User: How can a nanobody grip a mostly helical, greasy surface with charged residues at its edges? The target is a bacterial DUF6922 domain-containing protein.

Target sequence: MQPIKFNKKLFWDYEISEDDLKKEDFLIFYISKVLNNGTLKDVLEIPIELIEKYIDRLNLSSRVRKFWEWYLRMR

Starting nanobody: QVQLQESGGGLVQAGGSLRLSCAASGNVSSILFMGWYRQAPGKEREFVAGILDDITVYADSVKGRFTISRDNAKNTVYLQMNSLKPEDTAVYYCAAVIYPPYRMYWGQGTQVTVSS

Co-folded model of the target and the binder:
């Protein structure tokens, strides 16, 4: 798995590092923030396999969750 | 926002082929997903085919007969429809999901009529 590029602008109220993204809880938090509020570039850099793996544990807004659950089902 | 313009619809005999085009303009750099839906008279609009990044998805009813592709330089998606059946008769709508906020935009639709 290639490392996900870190976008610190999404986490302006937290001190986070690339080592924090190795922890599963921080990875789930990062994916949630990107899918809800990230740029399109940030979204496309997340492997879809990671979104599928964590979908039930992500903290997503209703519209974001509905889209990704639909897309994963159709894939 | 984004504007979507379909073309390529028409009348074709069963077994024939058509190619639909959908050109996107406006805020095209925010498009996460593009695809095709269709609506037959008296029926609900249903998904046909779509593309996110390089990953294509198809409704079961069209797999093996329809192919979606994309020309990123023209911001255009294509739907190649082969082995057409009368059941494929519908208005075909281009759709795009814009990110953020995961909002769907629709074209005006293009009629496809497949005669027996």
């Amino acid at each position: 798995m290639q490392p996900i590029k870190f976008n610190k602008k999404l986490f302006w109220d937290y001190e986070i590092s690339e080592d924090d993204l190795k922890k599963e809880d921080f990875l789930i938090f990062y994916i949630s923030k990107v899918l809800n509020n990230g740029t399109l570039k940030d979204v496309l850099e997340i492997p879809i396999e990671l979104i599928e793996k964590y979908i039930d544990r992500l903290n997503l807004s209703s519209r974001v969750r509905k889209f990704w659950e639909w897309y994963l089902r159709m894939r | 926002q984004v504007q979507l313009q379909e073309s390529g619809g028409g009348l074709v005999q069963a077994g024939g082929s058509l190619r639909l085009s959908c050109a996107a303009s406006g805020n095209v750099s925010s498009i996460l997903f593009m695809g095709w839906y269709r609506q037959a008279p008296g029926k609900e609009r249903e998904f046909v085919a779509g593309i996110l990044d390089d990953i294509t998805v198809y409704a079961d009813s069209v797999k093996g007969r329809f192919t979606i592709s994309r020309d990123n330089a023209k911001n255009t998606v294509y739907l190649q429809m082969n082995s057409l059946k009368p059941e494929d008769t519908a208005v075909y709508y281009c759709a795009a999901v814009i990110y953020p906020p995961y909002r769907m935009y629709w074209g005006q639709g293009t009629q496809v009529t497949v005669s027996s």

Advisor: It must fit the nonpolar side chains without leaving polar groups buried and unpaired. All structures and outcomes here are computed, not measured. Numbering runs sequentially along each chain. Mutated residues are always the nanobody's, and the residues they touch are the target's.

User: The first candidate has Leu52 to Gly and Tyr99 to Ser. What happens?

Advisor: Leu52 in CDR2 rests on Phe67, Trp68 and Tyr71, while Tyr99 in CDR3 hydrogen-bonds to the backbone of Val34, Leu35 and Gly38. The modelled interface deteriorates sharply, with no reliable pose. Shrinking both probably removes too much buried surface.

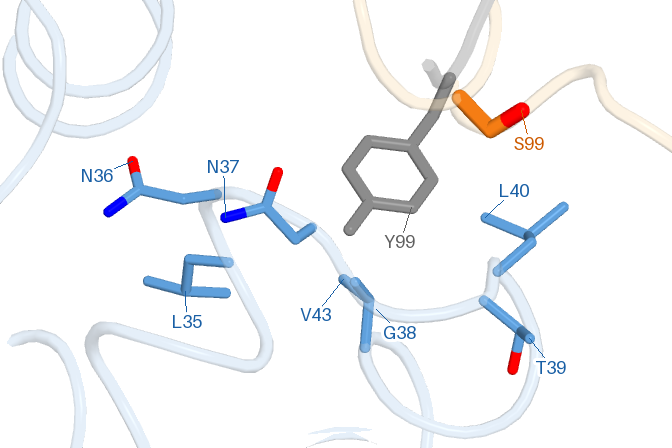
Tyr99 to Ser near Leu35 and Gly38, with the old side chain gray, the new orange and target residues blue. Throughout, dashed lines are the polar contacts of just the one model drawn; the text counts only contacts that most of the models share.

User: What about Val57 to Thr, Tyr58 to Asn, Tyr99 to Asp and Tyr102 to Phe?

Advisor: Val57 contacts Tyr71, Met74 and Arg75, Tyr58 grazes Met74, Tyr99 lies against Leu40 and Val43, and Tyr102 hydrogen-bonds to Leu35 and Trp68. Predicted binding weakens greatly, and placement becomes uncertain. Burying aspartate may be costly, though no mutation is isolated.

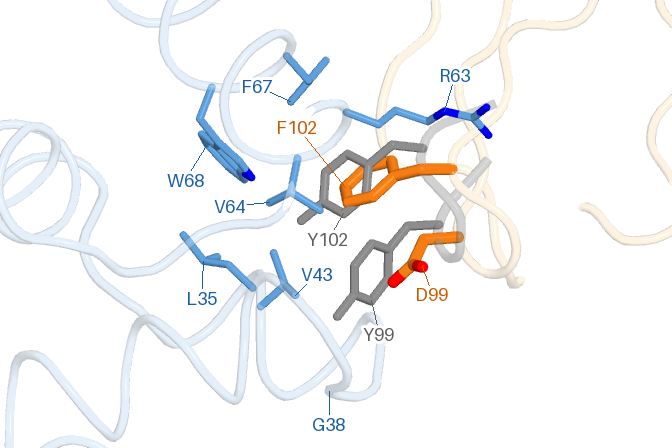
Tyr99 to Asp and Tyr102 to Phe, with Leu35, Val43 and Phe67.

User: And Leu52 to Ile?

Advisor: Leucine sits against Phe67, Trp68 and Tyr71. The mutation is predicted to strengthen binding, giving a new best design so far. Isoleucine keeps those partners and adds a hydrogen bond from its backbone to Tyr71, perhaps because its branching seats the loop better.

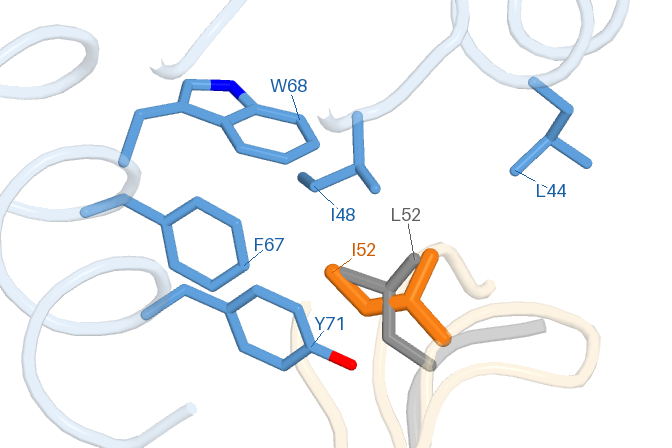
Leu52 to Ile beside Phe67, Trp68 and Tyr71.

User: Next, Ile31 to Arg?

Advisor: Ile31 in CDR1 only brushes Leu40. The modelled interface deteriorates badly, leaving no dependable pose. So faint a contact doesn't explain this.

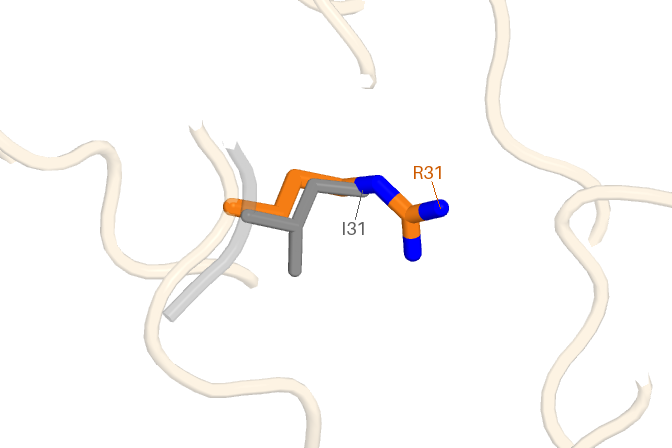
Ile31 to Arg.

User: How about Ser29 to Asp, Ile52 to Val and Val57 to Lys?

Advisor: Ser29 skims Leu40, Ile52 meets the aromatic cluster, and Val57 lies by Met74. Binding is predicted to weaken greatly, without a settled pose. Shorter valine or either new charge could be responsible.

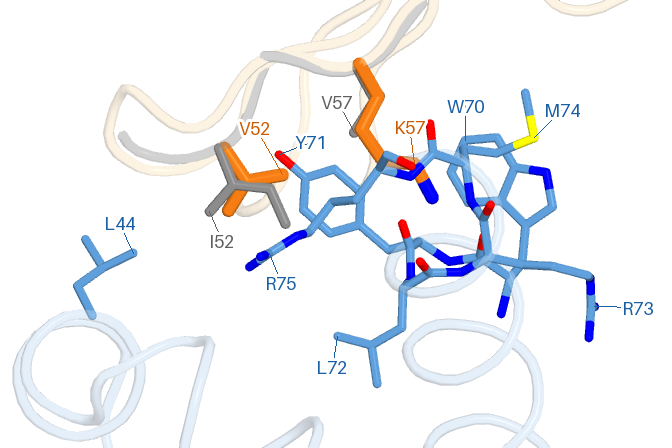
Ile52 to Val and Val57 to Lys near Tyr71, Met74 and Arg75.

User: Ser29 to Pro?

Advisor: Serine hardly reaches Leu40. The modelled interface deteriorates. Proline makes the same marginal contact, so the cause may be a constrained CDR1 backbone.

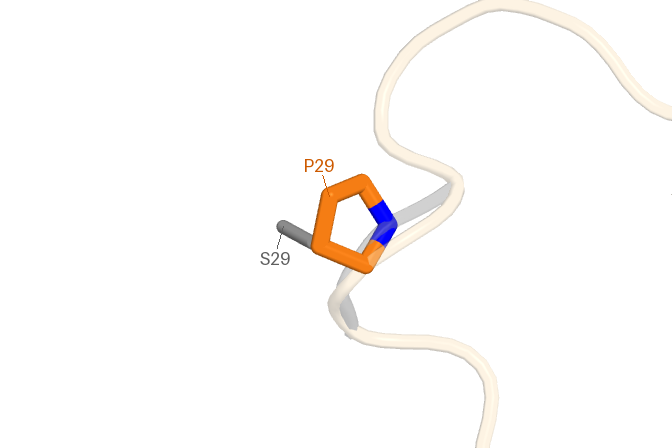
Ser29 to Pro.

User: What do Phe33 to Tyr and Tyr102 to Phe do?

Advisor: Phe33 in CDR1 contacts Phe67, Trp70 and Tyr71; Tyr102 lies along Arg63, Val64, Phe67 and Trp68. The modelled interface improves, and both mutations carry forward. Tyr33 keeps Phe67 and Trp70. Phe102 gives up its predecessor's hydrogen bonds but bonds to Arg63 through its backbone, while nanobody Tyr99 picks up bonds to Leu35 and Trp68. Ile52 loses its bond to Tyr71. The two CDR3 rings may share the space better, though either mutation could supply the gain.

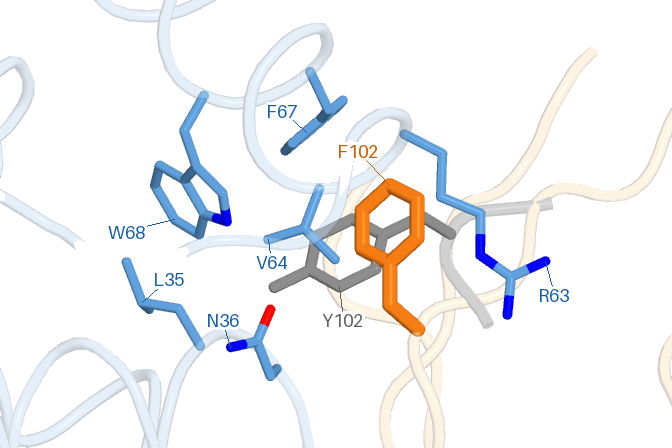
Tyr102 to Phe among Arg63, Val64, Phe67 and Trp68.

User: Then Leu32 to Met, Ile52 to Val and Phe102 to Asp?

Advisor: All three original residues touch Phe67, and Leu32 also reaches Leu40 and Trp68. Predicted binding weakens severely, with no trustworthy pose. A carboxylate replacing a ring on this greasy patch is a plausible culprit.

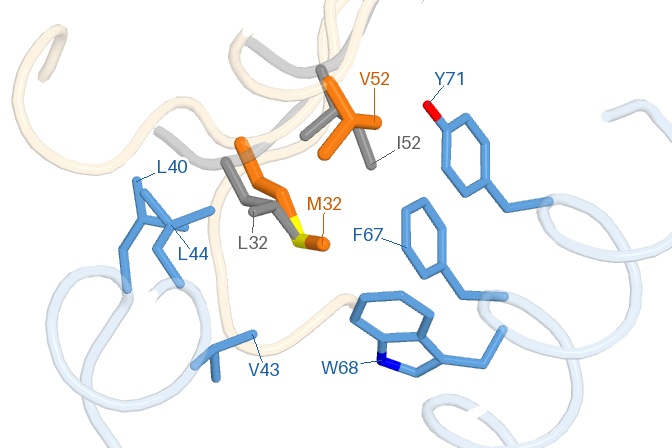
Leu32 to Met and Ile52 to Val around Leu40, Phe67 and Tyr71.

User: Tyr33 to His, Val97 to Arg and Phe102 to Tyr?

Advisor: These positions also converge on Phe67. The modelled interface deteriorates drastically, and no clear pose emerges. Tyr102 was tolerated earlier, so suspicion falls more on histidine and arginine adding polarity there.

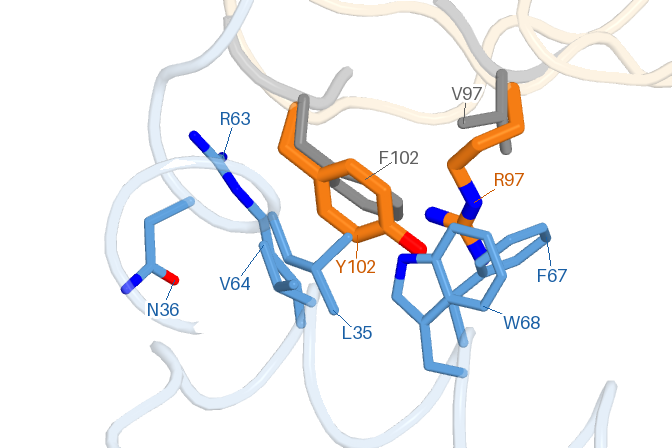
Phe102 to Tyr and Val97 to Arg near Val64, Phe67 and Trp68.

User: What about Val57 to Arg alone?

Advisor: Valine now rests on Met74 and Arg75. The mutation is predicted to weaken binding greatly. Arginine trades both for Tyr71 and forms no salt bridge, so its charge may go uncompensated in this setting.

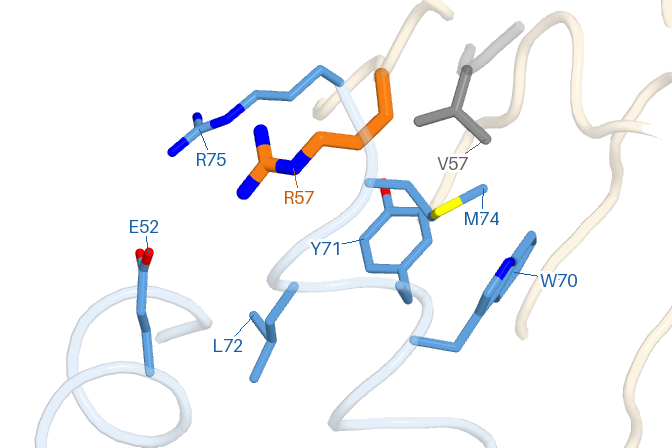
Val57 to Arg near Tyr71, Met74 and Arg75.

User: And Ile55 to Asp, Val57 to Arg and Pro101 to Gly together?

Advisor: Ile55 grazes Tyr71, Val57 touches Met74 and Arg75, and Pro101 has no stable partner. The modelled interface improves, making this the best design so far. The pose shifts: Asp55 contacts Ile48 and hydrogen-bonds to Tyr71 through side chain and backbone. Arg57 lies along Tyr71, Leu72 and Met74, bonding to the Leu72 backbone, and Gly101 brushes Arg63. Arginine apparently needs its companions, perhaps for charge balance or loop flexibility.

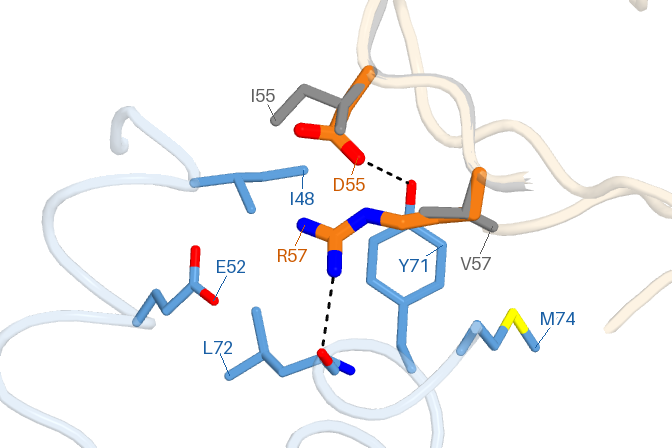
Val57 to Arg and Ile55 to Asp with Ile48, Glu52, Tyr71 and Leu72.

User: Next come Ser30 to Ala, Met34 to Ser, Asp54 to Thr and Met104 to Leu.

Advisor: Ser30 skims Leu40, Met104 touches Trp70, and the others lack steady contacts. The set is predicted to strengthen binding, and all four are kept. Ala30 still skims Leu40, and Leu104 loses Trp70, so these contacts don't account for the gain.

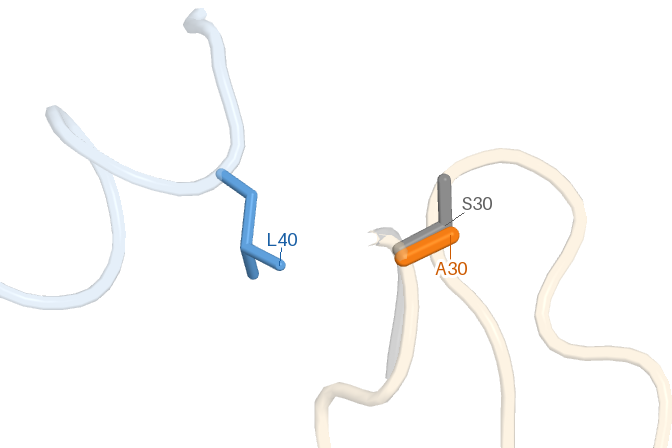
Ser30 to Ala beside Leu40.

User: Asp55 to Leu with Arg57 to Val?

Advisor: Asp55 bonds to Tyr71, and Arg57 to Leu72, now with a salt bridge to the target's Glu52 too. The modelled interface deteriorates steeply, and the pose is unresolved. Nonpolar side chains cannot make those bonds, which probably matters.

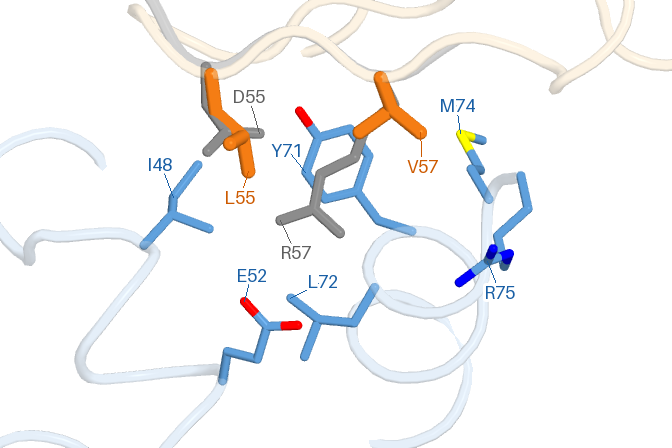
Arg57 to Val and Asp55 to Leu near Glu52, Tyr71 and Leu72.

User: Asp55 to Met, Arg57 to Val and Ala59 to Glu?

Advisor: The same polar pair is involved, plus Ala59, which grazes Arg75. Binding is predicted to weaken greatly, with no credible pose. Any attraction between glutamate and Arg75 seems insufficient to replace the pair's bonds.

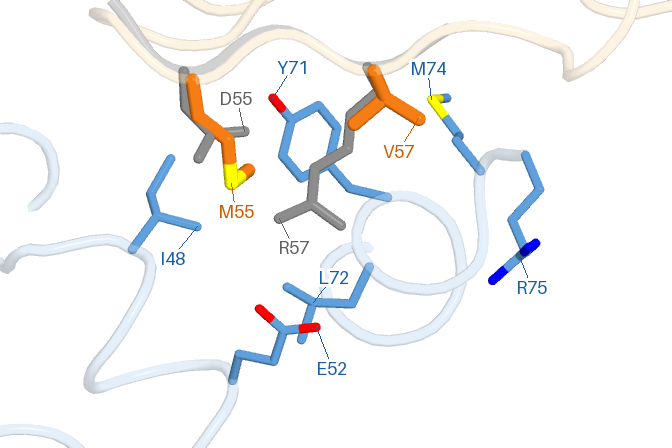
Arg57 to Val and Asp55 to Met near Glu52, Tyr71 and Arg75.

User: Ile31 to Val, Arg57 to Ser and Tyr99 to Phe?

Advisor: Ile31 brushes Leu40, Arg57 pairs with Glu52, and Tyr99 bonds to the Gly38 backbone. The modelled interface deteriorates heavily. Val31 changes little, Phe99 keeps the packing without the hydrogen bond, and Ser57 touches only Arg75. That target arginine switches its salt bridge from nanobody Asp60 to Asp55. Losing polar anchors at both ends probably outweighs the retained packing.

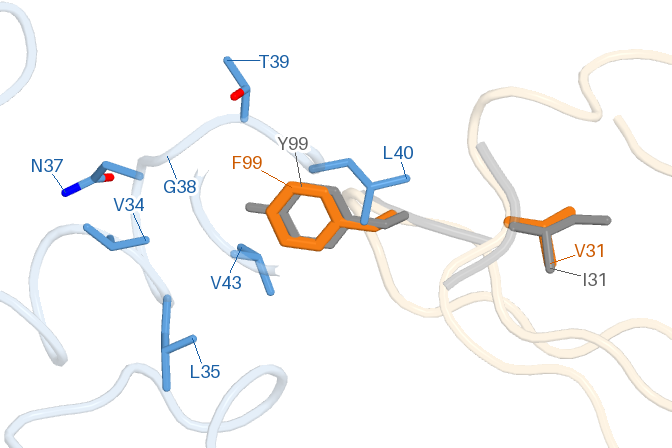
Tyr99 to Phe and Ile31 to Val near Gly38, Leu40 and Val43.

User: Tyr33 to Ile, Ile52 to Pro, Asp53 to Arg and Tyr99 to Lys?

Advisor: Tyr33 and Ile52 cover the aromatic cluster, Asp53 skims Leu44, and Tyr99 sits by Gly38 and Val43. Predicted binding weakens dramatically, with no convincing pose. Removing two rings while adding proline and positive charges likely disrupts several contacts at once.

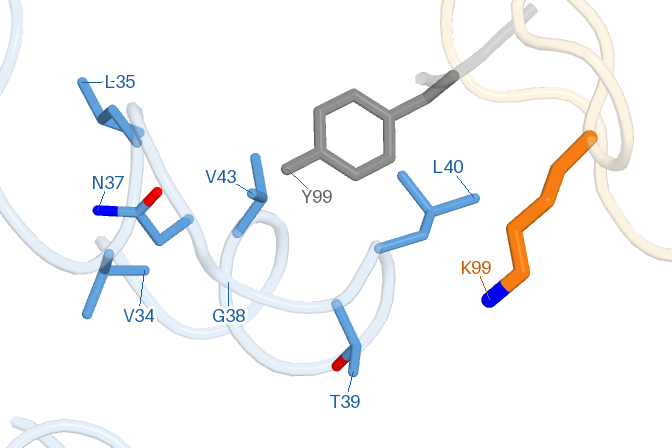
Tyr99 to Lys beside Gly38, Leu40 and Val43.

User: And Val97 to Trp?

Advisor: Valine in CDR3 touches Phe67 and Trp70. The modelled interface deteriorates. Tryptophan reaches no new partners, and nanobody Asp60 loses its salt bridge to Arg75, suggesting that the bulk nudges the binder aside.

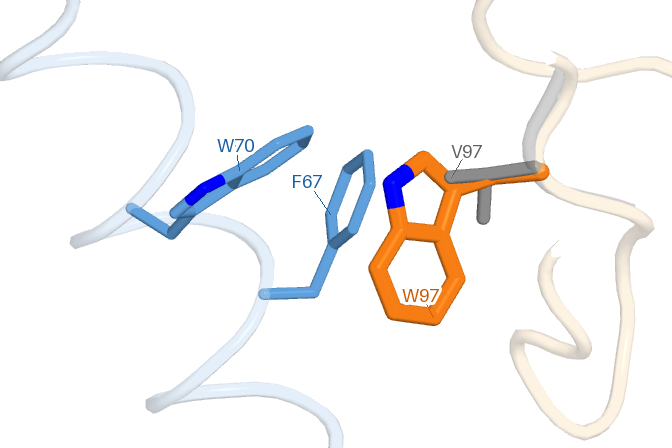
Val97 to Trp against Phe67 and Trp70.

User: Which design is best overall?

Advisor: The candidate that added Ala30, Ser34, Thr54 and Leu104 to Tyr33, Ile52, Asp55, Arg57, Gly101 and Phe102. It is predicted to bind far more strongly than the start, with a confidently modelled interface.

Final sequence: QVQLQESGGGLVQAGGSLRLSCAASGNVSAILYSGWYRQAPGKEREFVAGIIDTDTRYADSVKGRFTISRDNAKNTVYLQMNSLKPEDTAVYYCAAVIYPGFRLYWGQGTQVTVSS

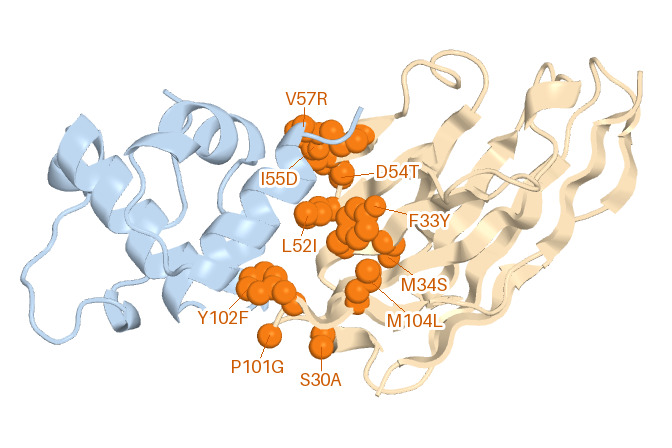
The final complex, target pale blue and nanobody pale orange, with mutated side chains as orange spheres.

User: What does this target want from a binder?

Advisor: The predictions favor nonpolar and aromatic cover for the target's Phe67, Trp70 and Tyr71, shared among nanobody Leu32, Tyr33, Ile52, compact Val97 and Phe102. Polar anchors flank that core: Tyr99 bonds to the target's Gly38 backbone, Asp55 to Tyr71, and Arg57 to Glu52 and Leu72. Framework Phe47 and Asp60 meet the target's Arg75.

They argue against Arg57 without its accompanying mutations, arginine at nanobody position 31, proline at 29 and tryptophan at 97. Charging or shrinking the core, replacing Tyr99 and stripping the Asp55–Arg57 pair also look unfavorable, though that evidence comes from combined mutations.